# Nanobody design review: UPF0201 protein A3K80_07350

The target is UPF0201 protein A3K80_07350, from an unclassified Candidatus Bathyarchaeota organism.

Target sequence: MEDVTVIVESDILPTEDESKVERAVRNIFPLIEIRLEENNGKIIKGYAKGLKILSELHNLLKRNRIRGAARSIMLRSISASGITVALNKQAAYAGHVSFTTDPNESPLGPIILTIQSPKPQEVIDWLVKPKRQEY

Starting nanobody, numbered sequentially along the chain: QVQLVESGGGLVQPGGSLRLSCAASGFTRPIDLMNWYRQVPGQGLEWVTSIFPTGSSNYADSVKGRFTVSRDNPKSTVSLQMNSLKPEDTGVYYCMAIVIHRLVNEHWGQGTQVTVSS

All structures and effects described here are computed predictions, unverified by experiment.

## p.Asn58Ser

Introduced into this binder, p.Asn58Ser is a predicted setback for binding. In CDR2, Asn58 rests against target Asp3 and Lys49 and hydrogen-bonds to target Thr5. The shorter serine only grazes Thr5 and Lys49, and binder Trp47 loses its hydrogen bond to target Gln116. Reduced reach probably accounts for the loss in this setting, and the starting design stays.

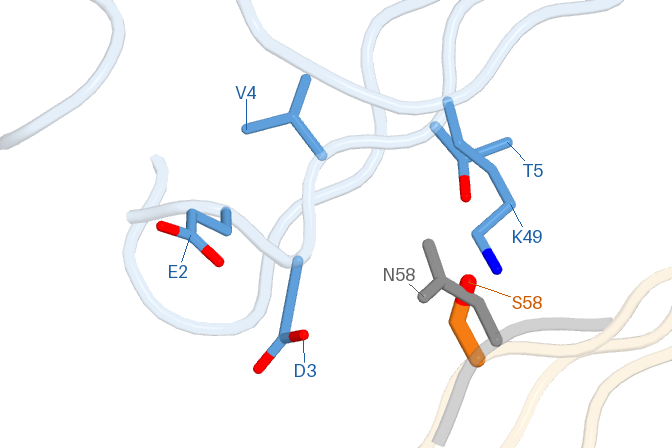
p.Asn58Ser near target Asp3, Thr5 and Lys49, with the old side chain gray, the new one orange and target residues blue. Here and below, any dashes link polar atoms that lie close in one sampled model; the description keeps to bonds found in a majority of the models.

## p.Pro53Asn, p.Ser56Arg and p.Asn58Leu

Predicted affinity after these CDR2 changes stands far below that of the best design so far. Beforehand, binder Pro53 lies against target Tyr47, Ser56 brushes target Lys49, and Asn58 bonds to target Thr5. Leucine cannot keep that bond, and arginine may repel the lysine, but the variant has no reliable pose to confirm either idea.

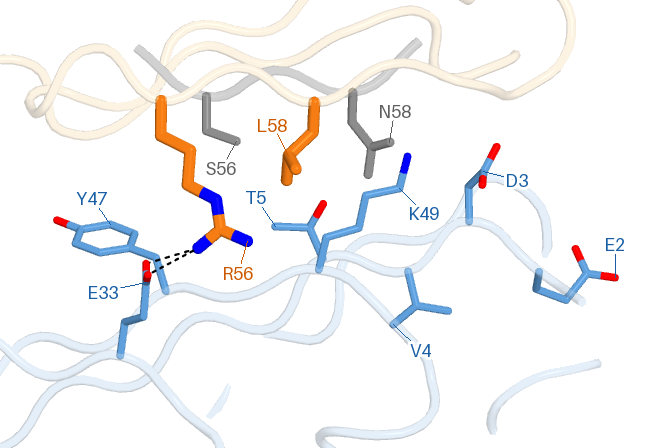
p.Asn58Leu and p.Ser56Arg, with target Asp3, Thr5, Tyr47 and Lys49.

## p.Ile100Val and p.Asn105Tyr

Note on this CDR3 pair: predicted binding goes up, and both changes are carried forward. Like isoleucine, the smaller Val100 sits against target Ile7, Glu9 and Ile112 while its backbone bonds to target Lys45. Binder position 105 makes no steady contact with either side chain, and Trp47 loses its bond to target Gln116. The contacts do not explain the gain.

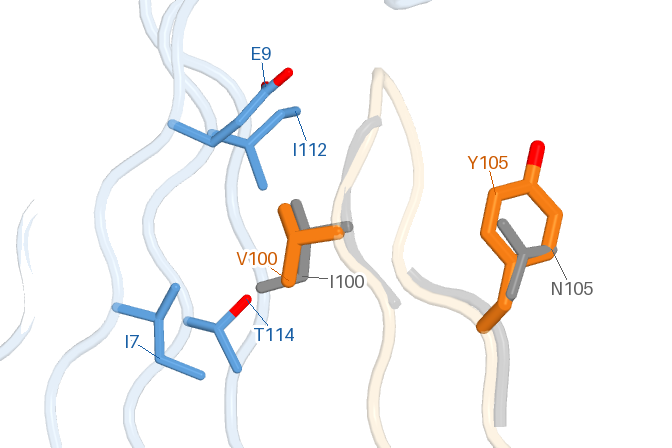
p.Ile100Val and p.Asn105Tyr, with target Ile7, Glu9, Ile112 and Thr114.

## p.His101Asn, p.Arg102Ile and p.Val104Trp

With these CDR3 changes, the binder's modelled affinity falls sharply. In the best design so far, His101 hydrogen-bonds to target Asp11, Arg102 forms a salt bridge with it, and Val104 touches target Thr84. The variant cannot be placed with confidence. Losing the positive charge and adding a bulky indole are both plausible causes.

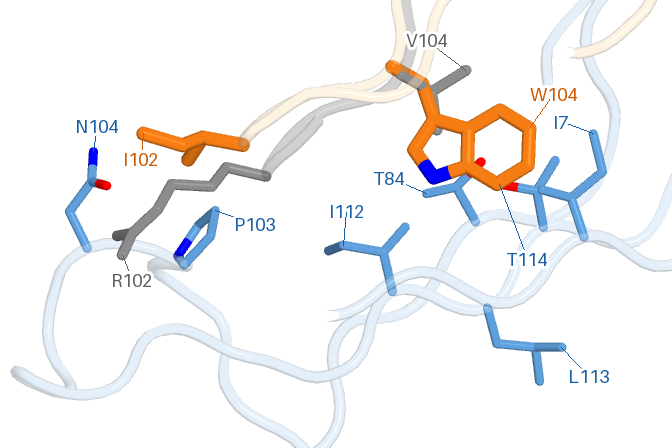
p.Val104Trp and p.Arg102Ile laid onto the earlier design's pose, with target Thr84, Pro103, Asn104 and Ile112.

## p.Ser57Ala

In the prediction, p.Ser57Ala seems to leave affinity about intact. This CDR2 residue bonds to target Lys49 through its backbone, which alanine does too, so the serine hydroxyl appears dispensable. The best design so far keeps Ser57.

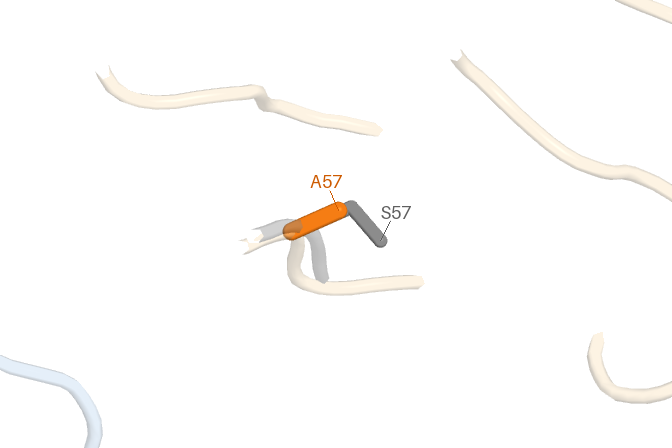
p.Ser57Ala, with no target residue close enough to be drawn.

## p.Ser50Tyr, p.Arg102Trp and p.Glu106Asp

Introduced together, these changes are a large setback for predicted binding. Beforehand, Ser50 in CDR2 bonds to target Gln116, while in CDR3 Arg102 pairs with target Asp11 and Glu106 bonds to target Ser79 and Ser81. No dependable pose emerges. Removing the arginine's charge is again a suspect, as is crowding by tyrosine, but neither is tested alone.

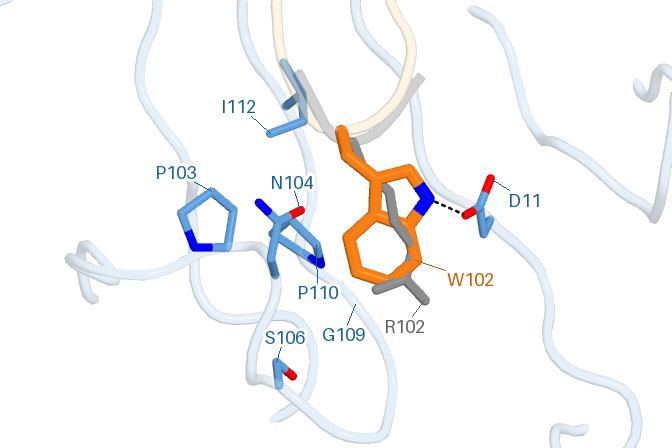
p.Arg102Trp, with target Asp11, Pro103, Asn104 and Ile112.

## p.Leu33Phe, p.Asn35Asp and p.Ser50Asn

Computed affinity after these changes stands far below that of the best design so far. In CDR1, Phe33 keeps leucine's contacts with target Thr5 and Ile7, and Asp35 keeps the bond to target Gln116. Asn50 also retains a bond to that glutamine and adds one to target Thr5. Binder Asp32 stops packing against target Tyr47, but the contacts hardly explain so large a drop. Ring bulk or a partly buried charge may contribute.

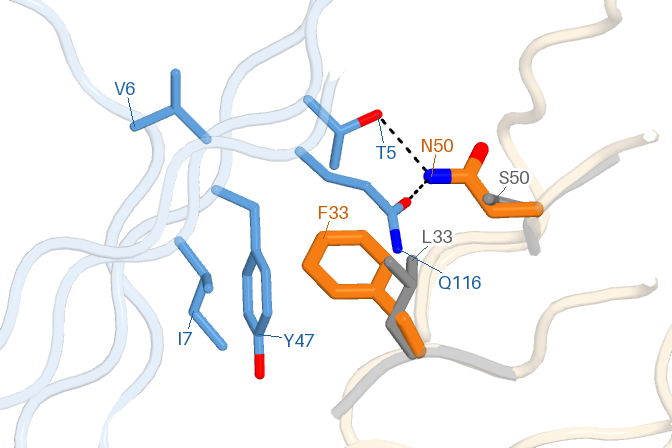
p.Leu33Phe and p.Ser50Asn, with target Thr5, Ile7, Tyr47 and Gln116.

## p.Arg29Phe and p.Leu103Gly

For this pair, predicted binding goes down. In CDR1, Phe29 settles against target Asn39, which arginine only skims. In CDR3, Gly103 gives up leucine's contact with target Pro103 and scarcely reaches target Ile112. Binder Asn58 also leaves target Asp3, and His101 loses its bond to target Asp11. These losses probably outweigh the new contact.

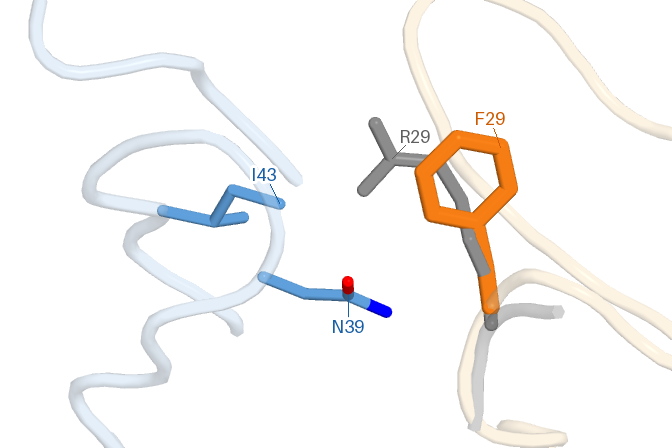
p.Arg29Phe, with target Asn39 and Ile43.

## p.Phe52Leu

With p.Phe52Leu, the binder's predicted affinity rises, and the change is kept. In CDR2, Phe52 covers target Thr5, Tyr47, Ala48 and Lys49. Leucine keeps the first two and reaches target Ile7.

New packing also joins binder Pro30 to target Glu37, Leu33 to target Gln116, and Thr54 to target Tyr47. In exchange, binder Ser50 and Glu106 lose their bonds to target Gln116 and Ser79 respectively, and framework Trp108 leaves target Ala80. The smaller, branched side chain may let the neighbouring loops sit more snugly on the target's strands.

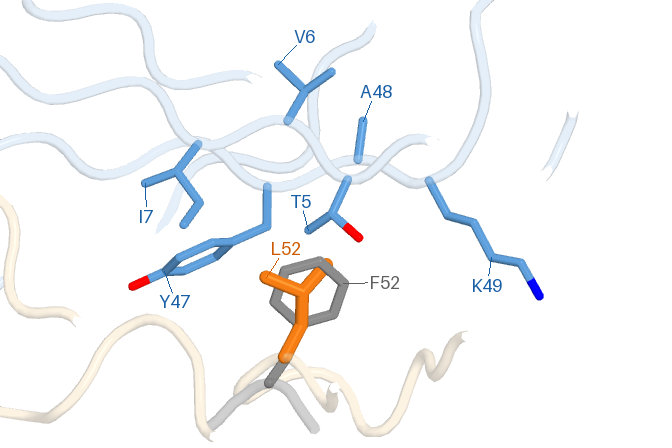
p.Phe52Leu, with target Thr5, Ile7, Tyr47, Ala48 and Lys49.

## p.Pro30Val and p.Leu33Asp

These CDR1 changes seem to diminish modelled affinity greatly. Val30 touches target Glu37 as proline does. Asp33 bonds to target Gln116 but abandons leucine's packing on target Thr5 and Ile7. Binder Ser50 and Leu52 gain contact with target Lys49, while Ser57 loses its bond there and Asn35 loses its bond to target Gln116. A charge in place of nonpolar packing is the likelier culprit, though it is not isolated.

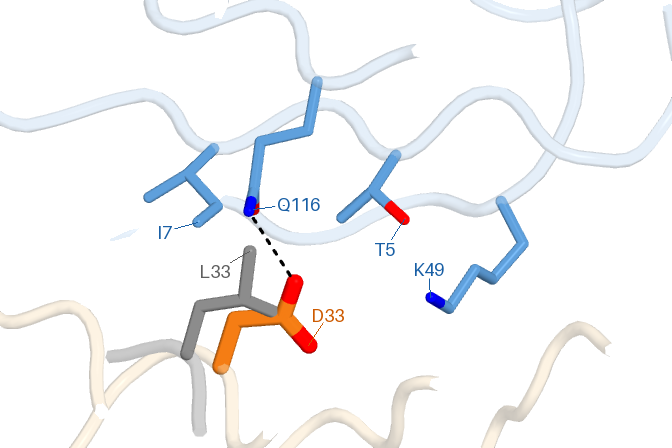
p.Leu33Asp, with target Thr5, Ile7, Lys49 and Gln116.

## p.Arg29Tyr, p.Asp32Glu and p.Thr54Phe

Introduced into this binder, these changes are a major predicted setback. Beforehand, Arg29 bonds to the backbone of target Asn39, and Thr54 in CDR2 touches target Tyr47. Asp32 in CDR1 forms a salt bridge with target Lys45 and a hydrogen bond with Tyr47, close to the like charge of target Glu37. A longer acid or the added rings could disturb this arrangement, but no trustworthy pose shows how.

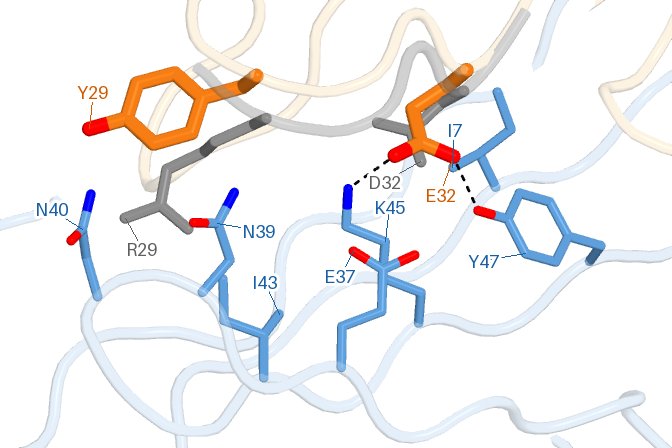
p.Asp32Glu and p.Arg29Tyr, with target Glu37, Asn39, Lys45 and Tyr47.

## p.Leu33Phe, p.Ser50Asp and p.Ser57Gly

Expected affinity after these changes stands far below that of the best design so far. Phe33 still meets target Thr5, Ile7 and Gln116, position 50 remains in marginal contact, and Gly57 keeps the backbone bond to target Lys49. Binder Thr54 leaves target Tyr47, while Asn58 gains a bond to the backbone of target Asp3. These shifts explain little. Both variants carrying Phe33 fare badly, which casts suspicion on the ring without proving it responsible.

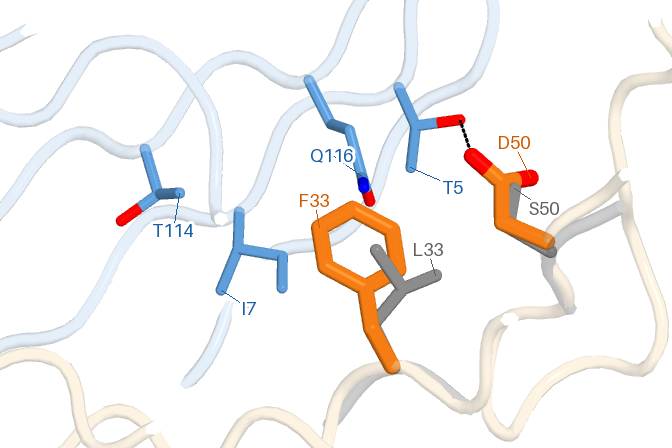
p.Leu33Phe and p.Ser50Asp, with target Thr5, Ile7, Thr114 and Gln116.

## p.Leu33Ser

Note on p.Leu33Ser: predicted binding goes down steeply. Leucine lies across target Thr5, Ile7 and Gln116, and with the small, polar serine the binder finds no convincing pose. Because this change comes alone, it is the clearest evidence that the interface depends on nonpolar filling at position 33.

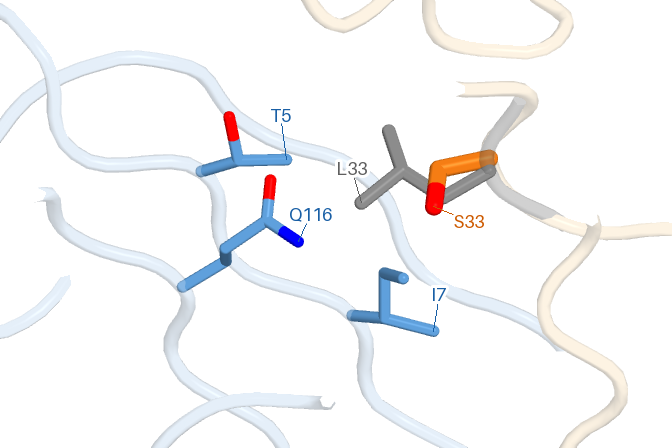
p.Leu33Ser laid onto the earlier design's pose, with target Thr5, Ile7 and Gln116.

## p.Pro30Thr, p.Leu103Gly and p.Glu106Asp

With these changes, computed affinity rises, and all three are carried forward. Thr30 hydrogen-bonds to target Glu37, where proline only packs, and binder Asp32 no longer sits close to that acid. The shorter Asp106 keeps a bond to target Ser81 but loses the packing and backbone bond there. Binder Val104 gains contact with that serine, and His101 switches its bond from target Asp11 to Glu9.

Gly103 only brushes target Ile112. Leu103 has no steady contact by this stage, so removing it may cost less than it does alongside p.Arg29Phe. No single change can be credited.

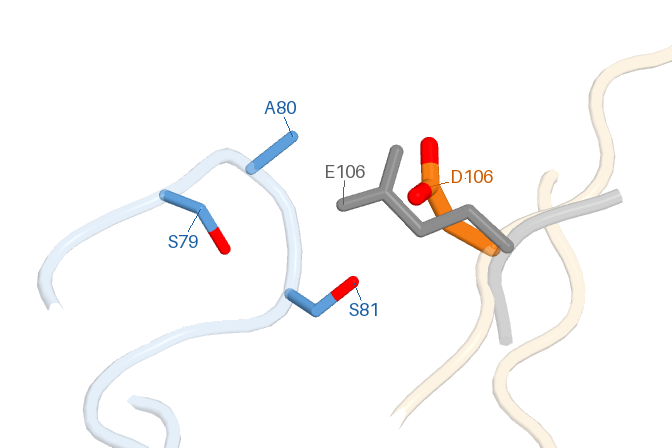
p.Glu106Asp, with target Ser79, Ala80 and Ser81.

## p.Arg29Gln, p.Leu52Asp and p.Ile98Asp

This combination seems to diminish predicted affinity severely. Beforehand, Arg29 only grazes target Asn39 and Ile43, whereas Leu52 packs against target Thr5, Ile7 and Tyr47, and Ile98 in CDR3 against target Ser81. The variant's placement is uncertain, but burying carboxylates where hydrophobic side chains sit is probably costly.

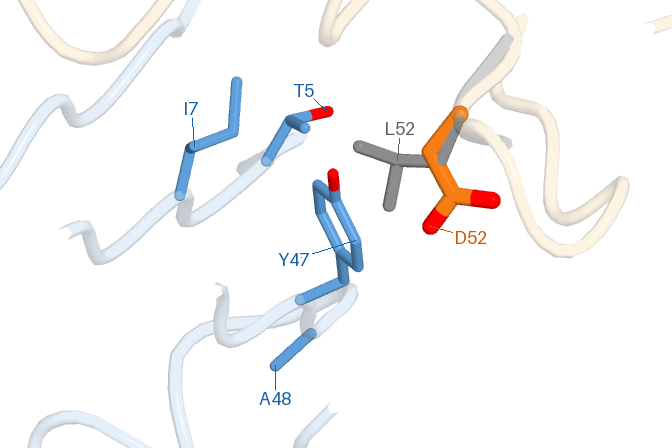
p.Leu52Asp laid onto the earlier design's pose, with target Thr5, Ile7, Tyr47 and Ala48.

## p.Pro53Val, p.Asn58Ser and p.Val104Ala

Introduced together, these changes are a predicted improvement for binding and are kept. Val53 preserves proline's contact with target Tyr47. Ser58 gives up target Asp3, Val4 and Thr5 but now hydrogen-bonds to target Lys49, which binder Ser50 and Leu52 also engage. Ala104 stays on target Thr84, reaches Thr114 and trades packing on target Ser81 for a bond from its own backbone. Binder Leu33 loses target Ile7, and Ser57 its bond to target Lys49.

Since p.Asn58Ser alone is unfavorable in the starting design, either its effect depends on its surroundings or the accompanying changes outweigh it.

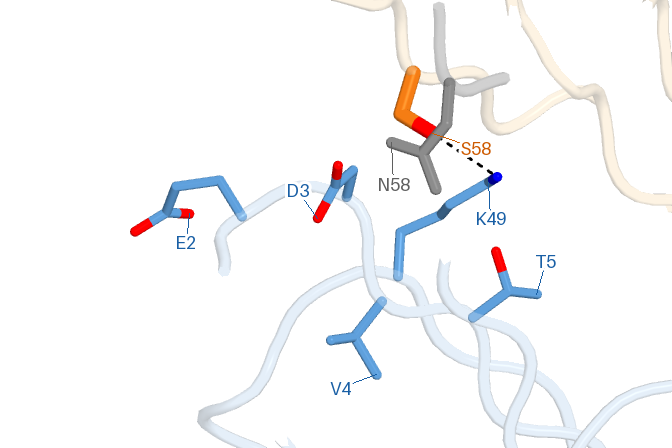
p.Asn58Ser, with target Asp3, Val4, Thr5 and Lys49.

## p.His101Arg

Predicted affinity after p.His101Arg stands about level with that of the best design so far. Arginine replaces histidine's hydrogen bond to target Glu9 with salt bridges to target Glu9 and Asp11, and still touches target Ile43. The cost of desolvating and ordering a long, charged side chain may cancel the benefit. His101 stays.

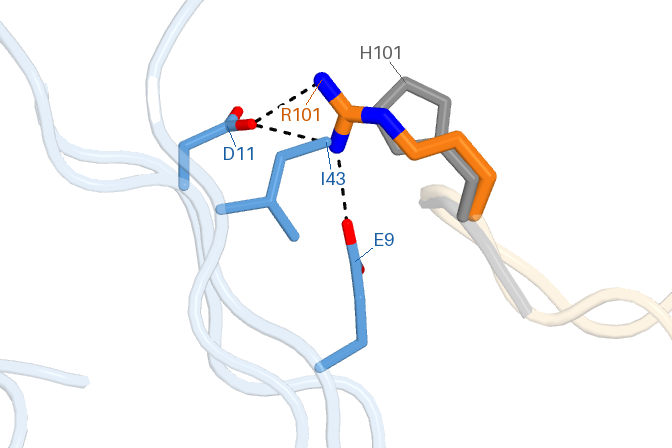
p.His101Arg, with target Glu9, Asp11 and Ile43.

## The final design and what the target favors

The best design overall carries p.Pro30Thr, p.Phe52Leu, p.Pro53Val, p.Asn58Ser, p.Ile100Val, p.Leu103Gly, p.Val104Ala, p.Asn105Tyr and p.Glu106Asp. It is predicted to bind far better than the starting nanobody, with a confidently modelled interface.

Final sequence: QVQLVESGGGLVQPGGSLRLSCAASGFTRTIDLMNWYRQVPGQGLEWVTSILVTGSSSYADSVKGRFTVSRDNPKSTVSLQMNSLKPEDTGVYYCMAIVVHRGAYDHWGQGTQVTVSS

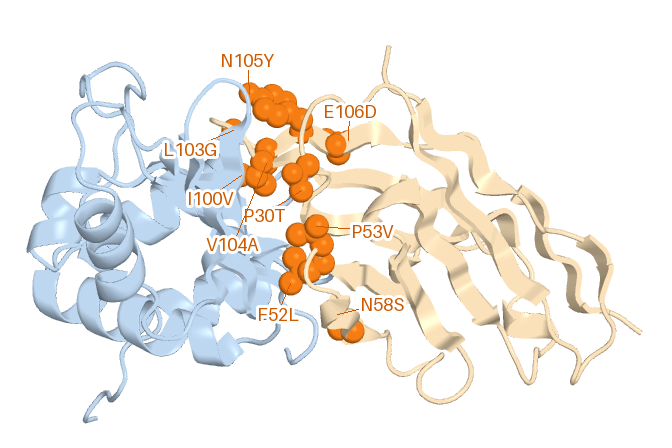
The final complex, with the target pale blue, the binder pale orange and side chains that differ from the start as orange spheres.

The predictions favor medium-sized aliphatic side chains over the target strands bearing Thr5, Ile7 and Tyr47. Binder Leu33 and Leu52 have the most direct support, and Val53 and Val100 extend that packing.

Around this center, they favor matched polar partners: binder Asp32 with target Lys45 and Tyr47, Thr30 with target Glu37, Asn35 with target Gln116, Ser50 and Ser58 with target Lys49, and Arg102 with target Asp11. Binder Ile98, Ala104 and Asp106 hold the target loop at Ser81, and framework Trp47 covers target Asp3 and Pro118. These preferences rest on contacts and combined changes, so they are less certain. Alanine at binder position 57 and arginine at 101 are tolerated without clear gain.

The predictions argue against serine at binder position 33. On evidence from combined changes, they also disfavor phenylalanine there, acids at 33, 52 or 98, larger replacements for Ser50, and removing the charge of Arg102. Extra hydrogen bonds or salt bridges do not by themselves ensure better predicted binding.